The target is NHP2-like protein 1.

Target sequence: MSEVEVNPKAYPLADAQLTKTLLDLVQQSCNYKQLRKGANEATKTLNRGIAEFIVMAADAEPLEIILHLPLLCEDKNVPYVFVRSKQALGRACGVSRPVIACSITIKEGSQLKPQIQSVQQAIERLLV

Starting nanobody sequence: QVQLVESGGGMVQPGGSLRLSCAASGFTVYNNLMSWVRRAPGKGPEWVSTIRARVDKTSYADSVKGRFTISRDNAKNTLYLQMNSLKPEDTALYYCATPLREDGRRIPHWGQGTQVTVSS

Folding the sequences together gives this model.
Amino acid sequence: MSEVEVNPKAYPLADAQLTKTLLDLVQQSCNYKQLRKGANEATKTLNRGIAEFIVMAADAEPLEIILHLPLLCEDKNVPYVFVRSKQALGRACGVSRPVIACSITIKEGSQLKPQIQSVQQAIERLLV
Amino acid sequence: QVQLVESGGGMVQPGGSLRLSCAASGFTVYNNLMSWVRRAPGKGPEWVSTIRARVDKTSYADSVKGRFTISRDNAKNTLYLQMNSLKPEDTALYYCATPLREDGRRIPHWGQGTQVTVSS
Repeated sequence: MSEVEVNPKAYPLADAQLTKTLLDLVQQSCNYKQLRKGANEATKTLNRGIAEFIVMAADAEPLEIILHLPLLCEDKNVPYVFVRSKQALGRACGVSRPVIACSITIKEGSQLKPQIQSVQQAIERLLV
Repeated sequence: QVQLVESGGGMVQPGGSLRLSCAASGFTVYNNLMSWVRRAPGKGPEWVSTIRARVDKTSYADSVKGRFTISRDNAKNTLYLQMNSLKPEDTALYYCATPLREDGRRIPHWGQGTQVTVSS
């Protein structure tokens, strides 16, 4: 089967390996109370300066409803990345509905800090 | 019109040093994430180093940590890569690169590259 074509504006897009790492980290962030779910919540964390990075779903319908997030992330110097599936992102967020965007938030002394930093670096490598 | 022009490459013996420059035009280096990427003969691109927009937050590939330093001069709109303790495996064409937003899309731009050759 051919891969489903992804909108070029969903950039950068995580490959399969990075997607697994991202979704695991999203789930762990939820368990550690370091996750905000939804596009509006992600926007709030960016404006408040508490976002570590943003994960979005490339199959949001329509994608345009989350395309302000890449611009805001760039303005706030916050890494961001797309995964292919809003269903998978929703499951990682611990909800039974699709999630089109979420924010991993800053928490002082977090045990997740090394994993978050590693993912941030991996996202930066995708941009070039 | 965006341009990235790398320079400073050359031939050097193992253990030597070089400083690469990337003169940018059509955008500001300070306001954009900037990276160095290299391509060794017969190999695909390998990320080397990144500096984030507007802050001095840097990152490096494991193969170059402790030997290479990325920096920028905002007044000259120029990105640098200081390469110390060079090894034969550092031989490559070195590009500076930046993801720029065009027509609602973020598109990586690369320069033409500067050749670094490390050999006895």

Every structure and binding outcome here is a prediction from a modeled interface, not a measurement.

What does N31D/V55G do to the starting nanobody?

It is predicted to be neutral, so the starting design remains the incumbent, the best design so far. Position 31 in CDR1 makes no lasting contact as Asn or Asp. In CDR2, Val55 only grazes the target's Asn77, so glycine has little to give up.

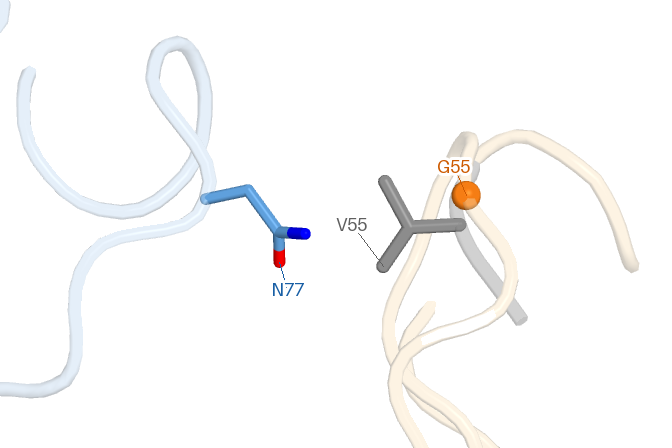
V55G is shown beside target Asn77, with the old side chain gray, the new one orange and the target residue blue. In every panel, a dashed line is a polar contact in that particular model; the description keeps to bonds found in a majority of the models.

How does L33Y/T98G fare?

It comes out far behind in the prediction. Leu33 in CDR1 rests against target Glu124, while Thr98 in CDR3 has no stable partner. The candidate cannot be placed reliably on the target, so crowding by tyrosine and loosening of the loop by glycine are only possible explanations.

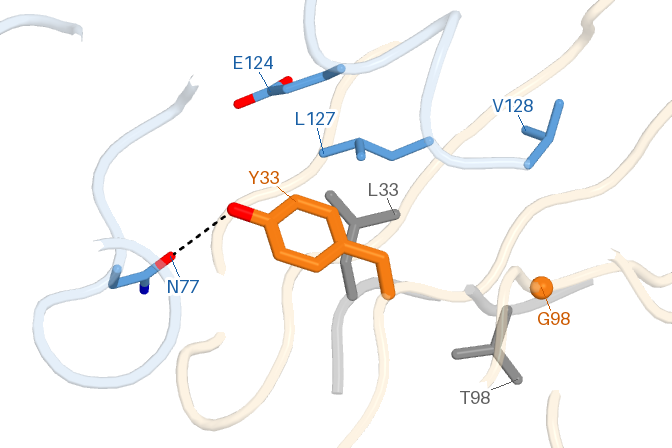
L33Y/T98G appears with target Asn77, Glu124, Leu127 and Val128.

What happens with R101Y/I107K in CDR3?

The candidate is a poorer predicted binder. Arg101 lies against the target's Leu71, forms a salt bridge with Glu74 and hydrogen-bonds to Tyr80, whereas tyrosine keeps only the Leu71 contact. The binder's Arg106 also loses its hold on Tyr80 and Leu127. Position 107 makes no steady contact either way, so the lost polar bonds are the likelier cause.

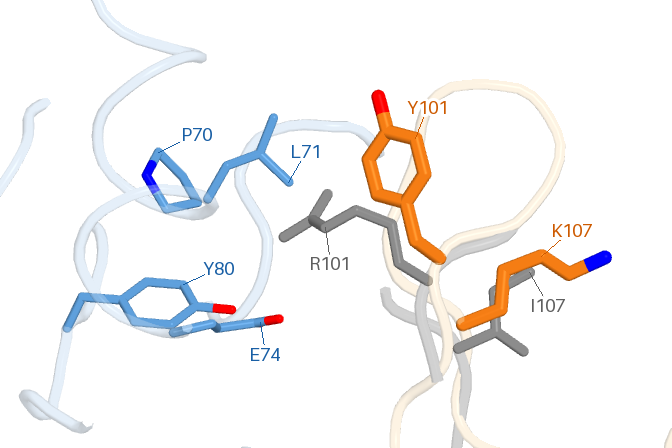
R101Y/I107K is drawn with target Pro70, Leu71, Glu74 and Tyr80.

What about V55G/P99L?

This pair is predicted to be deleterious. In CDR3, Leu99 keeps proline's contact with target Leu127 and adds Tyr11. However, binder Ser35 and Ala97 lose target Val128 as Trp47 picks it up, and binder Arg106 loses Leu127. Since V55G was part of a neutral pair, the probable cause is a loop that sits differently without its proline.

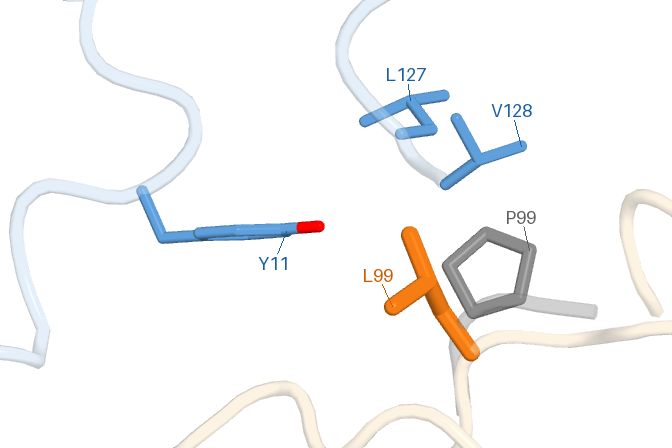
P99L is shown with target Tyr11, Leu127 and Val128.

How does R52W/A53V in CDR2 compare?

It is predicted to be severely damaging, and no dependable bound arrangement emerges. In the incumbent, Arg52 lies along target Asn77, Pro79 and Glu124, forming a salt bridge with the last, and the Ala53 backbone hydrogen-bonds to Asn77. Lost charge, added bulk or both may be unsuitable for this largely polar patch.

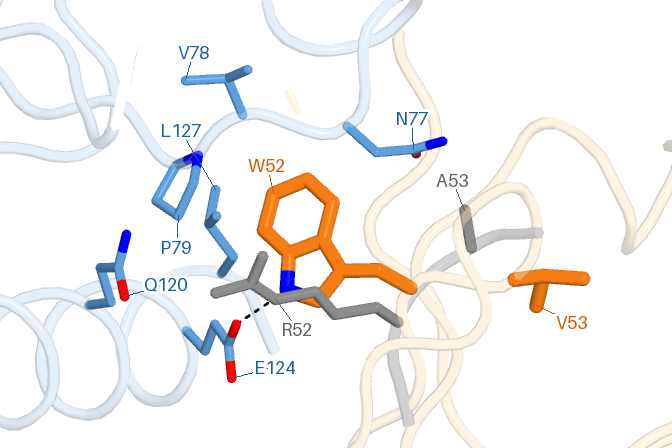
R52W/A53V appears with target Asn77, Val78, Pro79, Q120 and the nearby Glu124 and Leu127.

Where does N31D/R105Y land?

It comes out behind in the prediction. Asp31 again has no partner. In CDR3, Arg105 touches target Pro8 and Lys9, but tyrosine keeps only Lys9. Binder Pro99 and Pro108 gain contacts, while Ser35, Trp47 and Arg52 lose theirs with target Val128, Gln121 and Pro79, respectively. The aromatic ring may be disturbing the wider fit.

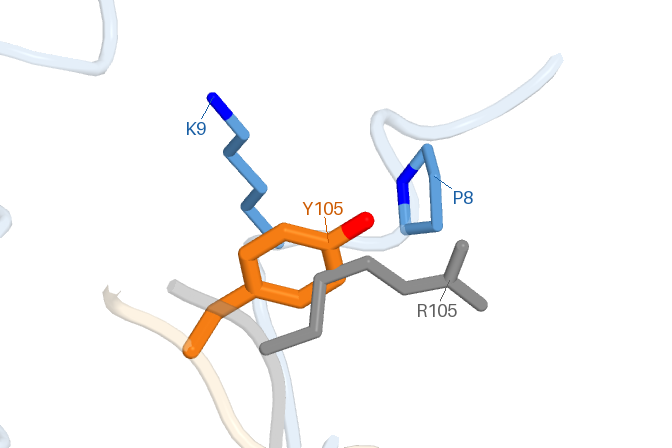
R105Y is drawn beside target Pro8 and Lys9.

What is the effect of A97I/R101Y?

The result is a much poorer predicted binder, with no trustworthy placement. In the incumbent, Ala97 of CDR3 sits against target Val128. Removing Arg101 again sacrifices its bonds to target Glu74 and Tyr80, which plausibly contributes, but the share due to isoleucine cannot be separated.

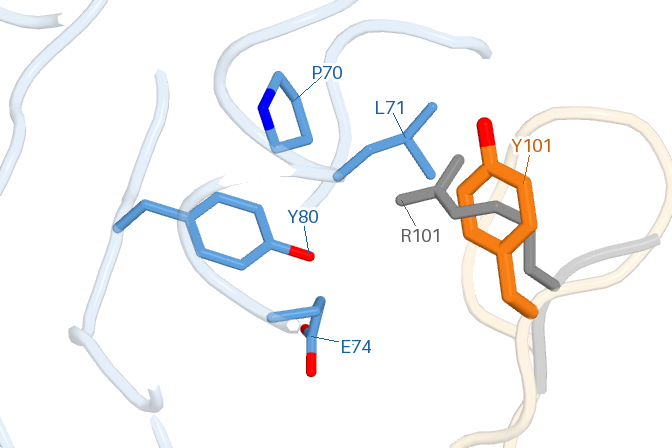
R101Y is shown with target Pro70, Leu71, Glu74 and Tyr80.

And T98Y/P108F, both in CDR3?

These mutations are predicted to be damaging. Tyr98, like threonine, finds no steady partner. Phe108 settles against target Leu127, where proline only brushes Tyr11, Leu127 and Val128. Meanwhile, contact with Val128 passes from binder Ser35 and Ala97 to Trp47, and binder Arg54 loses its bond to the backbone of target Glu74. The rings may cost more in overall fit than they gain locally.

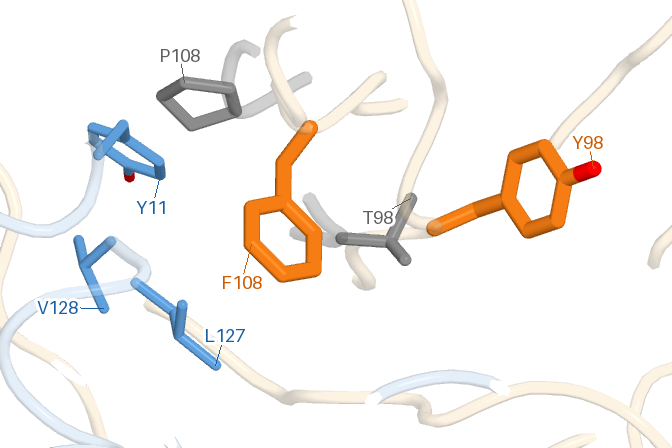
T98Y/P108F appears with target Tyr11, Leu127 and Val128.

What follows from R52S/R54Y?

The candidate falls far behind in the prediction, and its position on the target is uncertain. It removes both the Arg52 salt bridge to target Glu124 and the Arg54 side chain that hydrogen-bonds to the backbone of Glu74 and Asp75. Arginine is a long donor well suited to backbone carbonyls, and either loss could matter.

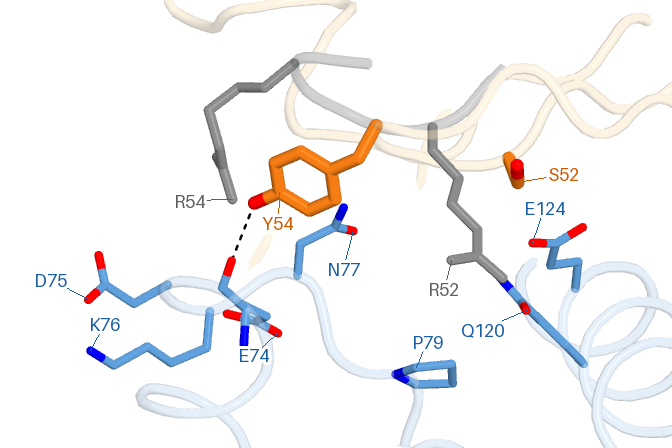
R52S/R54Y is drawn with target residues including Glu74, Asp75, Asn77 and Glu124.

How does V55D/A97W turn out?

It comes out ahead in the prediction and becomes the incumbent. Asp55 hydrogen-bonds to target Asn77, which valine only grazed. Trp97 covers both Leu127 and Val128 at the target's hydrophobic C-terminus, where alanine reached only Val128. Binder Trp47 takes over from Ser35 at Val128. Together these gains appear to outweigh Arg52 losing its Pro79 contact and Glu124 salt bridge, though neither mutation can be credited alone.

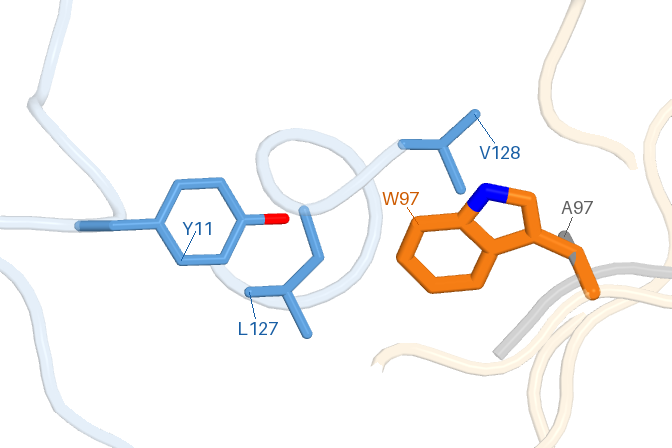
A97W is shown with target Tyr11, Leu127 and Val128.

What does W97I/R101V do to this incumbent?

It is predicted to be strongly deleterious, and the model finds no convincing complex. Isoleucine offers target Leu127 and Val128 less surface than tryptophan, and valine cannot reproduce arginine's bonds to Glu74 and Tyr80. Both losses may contribute.

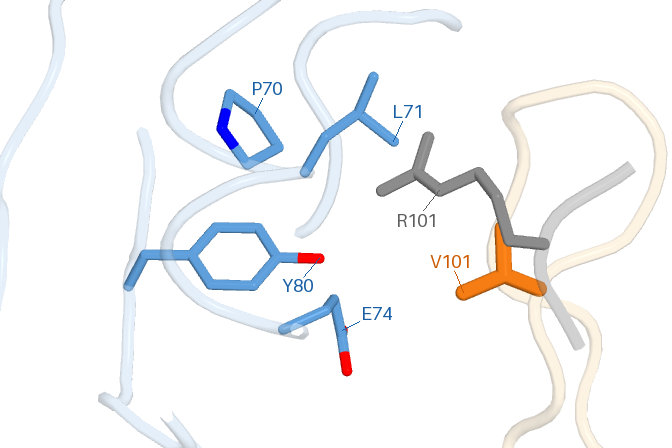
R101V appears with target Pro70, Leu71, Glu74 and Tyr80.

What comes of A53S/R105S?

This candidate is a better predicted binder, and both mutations are carried forward with V55D/A97W. Ser53 keeps the backbone hydrogen bond to target Asn77 and adds another through its hydroxyl. Ser105 gives up arginine's contact with target Pro8 and only skims Lys9. In the framework, Trp47 gains target Glu124, and the Tyr60 backbone bonds to Gln121. The added Asn77 bond is a plausible reason, but the smaller residue at 105 may also help.

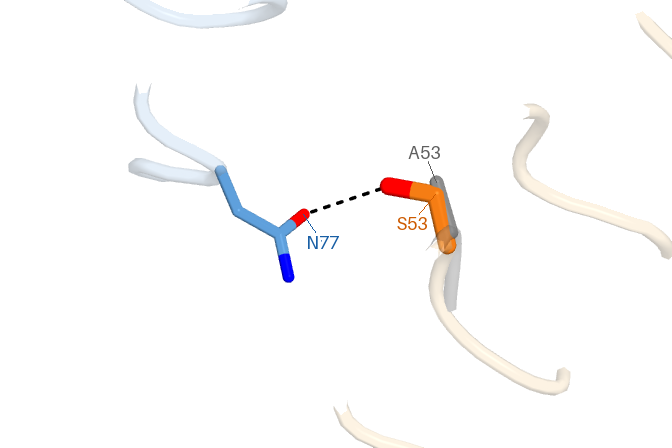
A53S is drawn beside target Asn77.

How does D55K/W97L perform?

It is a far poorer predicted binder, without a reliable bound model. Lysine replaces the short acceptor facing target Asn77 with a long cation, and leucine shrinks the surface covering Leu127 and Val128. Either change could account for the drop.

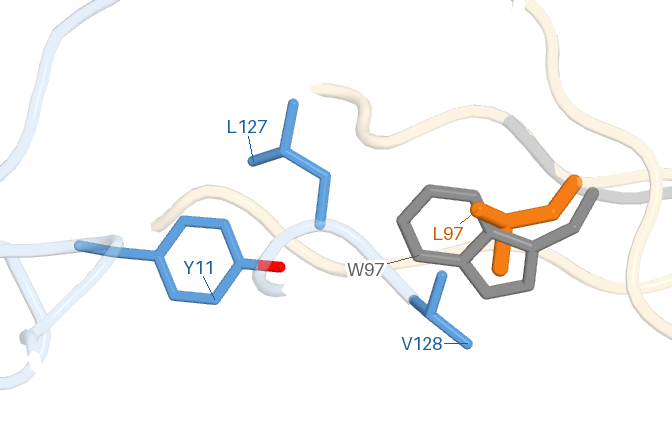
W97L is shown with target Tyr11, Leu127 and Val128.

What if the mutations are L33R/R106M?

They are predicted to be tolerated, with no clear gain, so the incumbent stays. Met106 touches target Pro70 and Glu74 but gives up arginine's Tyr11 contact, Glu74 salt bridge and Tyr80 hydrogen bond. Arg33 trades leucine's contact with target Leu127 for salt bridges to Glu74 and Glu124, which may compensate. The nanobody also shifts: its Val37 and Trp47 move from Val128 to Leu127, its Thr50 bonds to Glu124, and its Arg52 releases the Asn77 backbone.

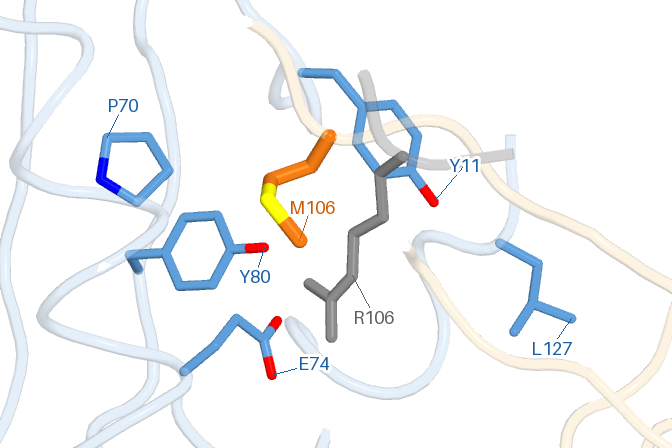
R106M appears with target Tyr11, Pro70, Glu74, Tyr80 and Leu127.

Where does R101A/S105G stand?

It ends up far behind in the prediction. Ala101 scarcely reaches target Leu71 and makes neither of arginine's bonds to Glu74 and Tyr80. Gly105 loses only a faint touch on target Lys9, and binder Ser59 slips off Gln121. The missing Arg101 is the likeliest cause, though glycine could also loosen CDR3.

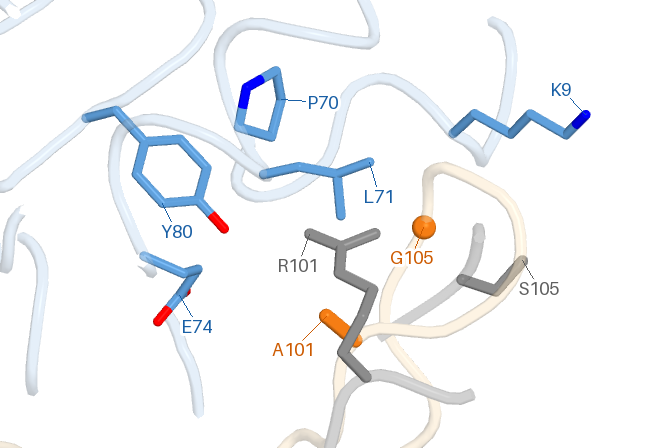
R101A/S105G is drawn with target Lys9, Pro70, Leu71, Glu74 and Tyr80.

What does S59R/R106H bring?

The pair is predicted to be highly damaging, leaving the binding geometry unresolved. In the incumbent, Ser59 of CDR2 fits against target Gln121 and hydrogen-bonds to Glu124, where arginine may be too large. His106, shorter than arginine and mostly uncharged, probably cannot keep the salt bridge to target Glu74, and here there is no Arg33 to compensate.

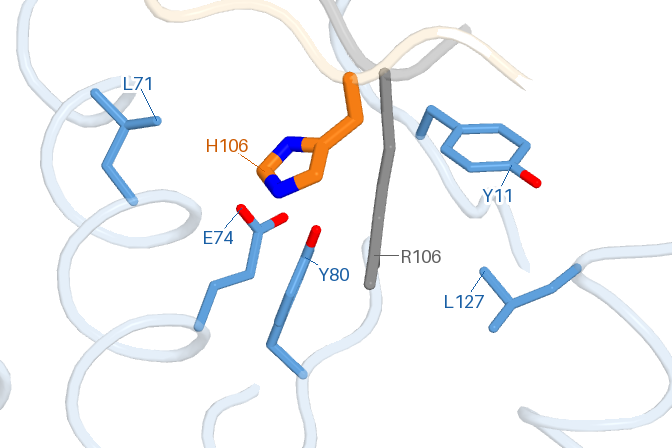
R106H is overlaid on the incumbent's pose, with target Tyr11, Leu71, Glu74, Tyr80 and Leu127.

How does R54K/R101A measure up?

It is predicted to be sharply deleterious, with no credible placement on the target. Alanine again removes the Arg101 bonds. Lysine keeps the charge at 54 but may not span the backbone of target Glu74 and Asp75 as arginine's branched tip does. Its separate effect is unknown.

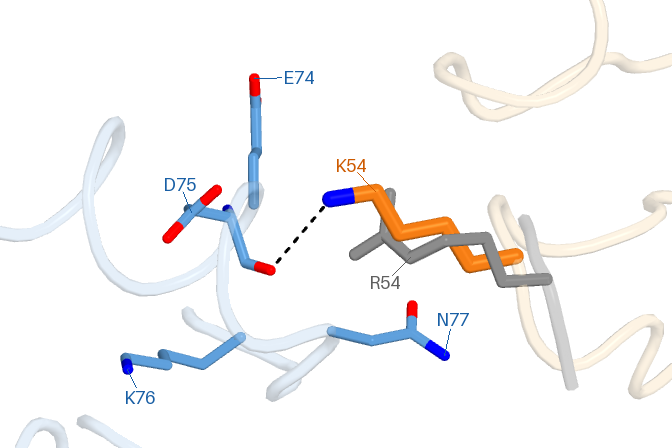
R54K is shown with target Glu74, Asp75, Lys76 and Asn77.

Which design is best overall?

The nanobody carrying A53S/V55D/A97W/R105S comes out far ahead of the start in the prediction, with a confidently modeled interface.

Final sequence: QVQLVESGGGMVQPGGSLRLSCAASGFTVYNNLMSWVRRAPGKGPEWVSTIRSRDDKTSYADSVKGRFTISRDNAKNTLYLQMNSLKPEDTALYYCWTPLREDGSRIPHWGQGTQVTVSS

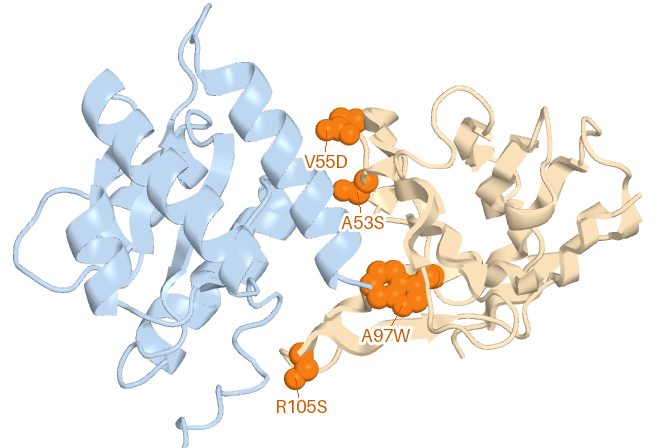
The whole final complex shows the target in pale blue and the binder in pale orange, with side chains that differ from the start as orange spheres.

What does this target want from a binder?

The predictions favor positive, hydrogen-bonding side chains around target Glu74. Binder Arg101 and Arg106 engage both Glu74 and Tyr80, while Arg54 holds the backbone of Glu74 and Asp75. At target Asn77, they favor small polar residues, Ser53 and Asp55, beside an Arg52 that bonds to the Asn77 backbone and Gln120. The target's Leu127 and Val128 suit hydrophobic cover from binder Trp97, Leu33, Val37 and Trp47. Along target Gln121 and Glu124, the compact Thr50 and Ser59 complete the fit with Trp47 and the Tyr60 backbone.

The predictions argue against replacing Arg101, Arg52 or Arg54, and against removing Arg106 without another cation to reach Glu74. Candidates also fall behind with Ile or Leu at 97, Leu at 99, Lys at 55, Arg at 59, or aromatic rings at 33, 98, 105 or 108. Because the mutations come in pairs, these preferences for single positions remain inferences.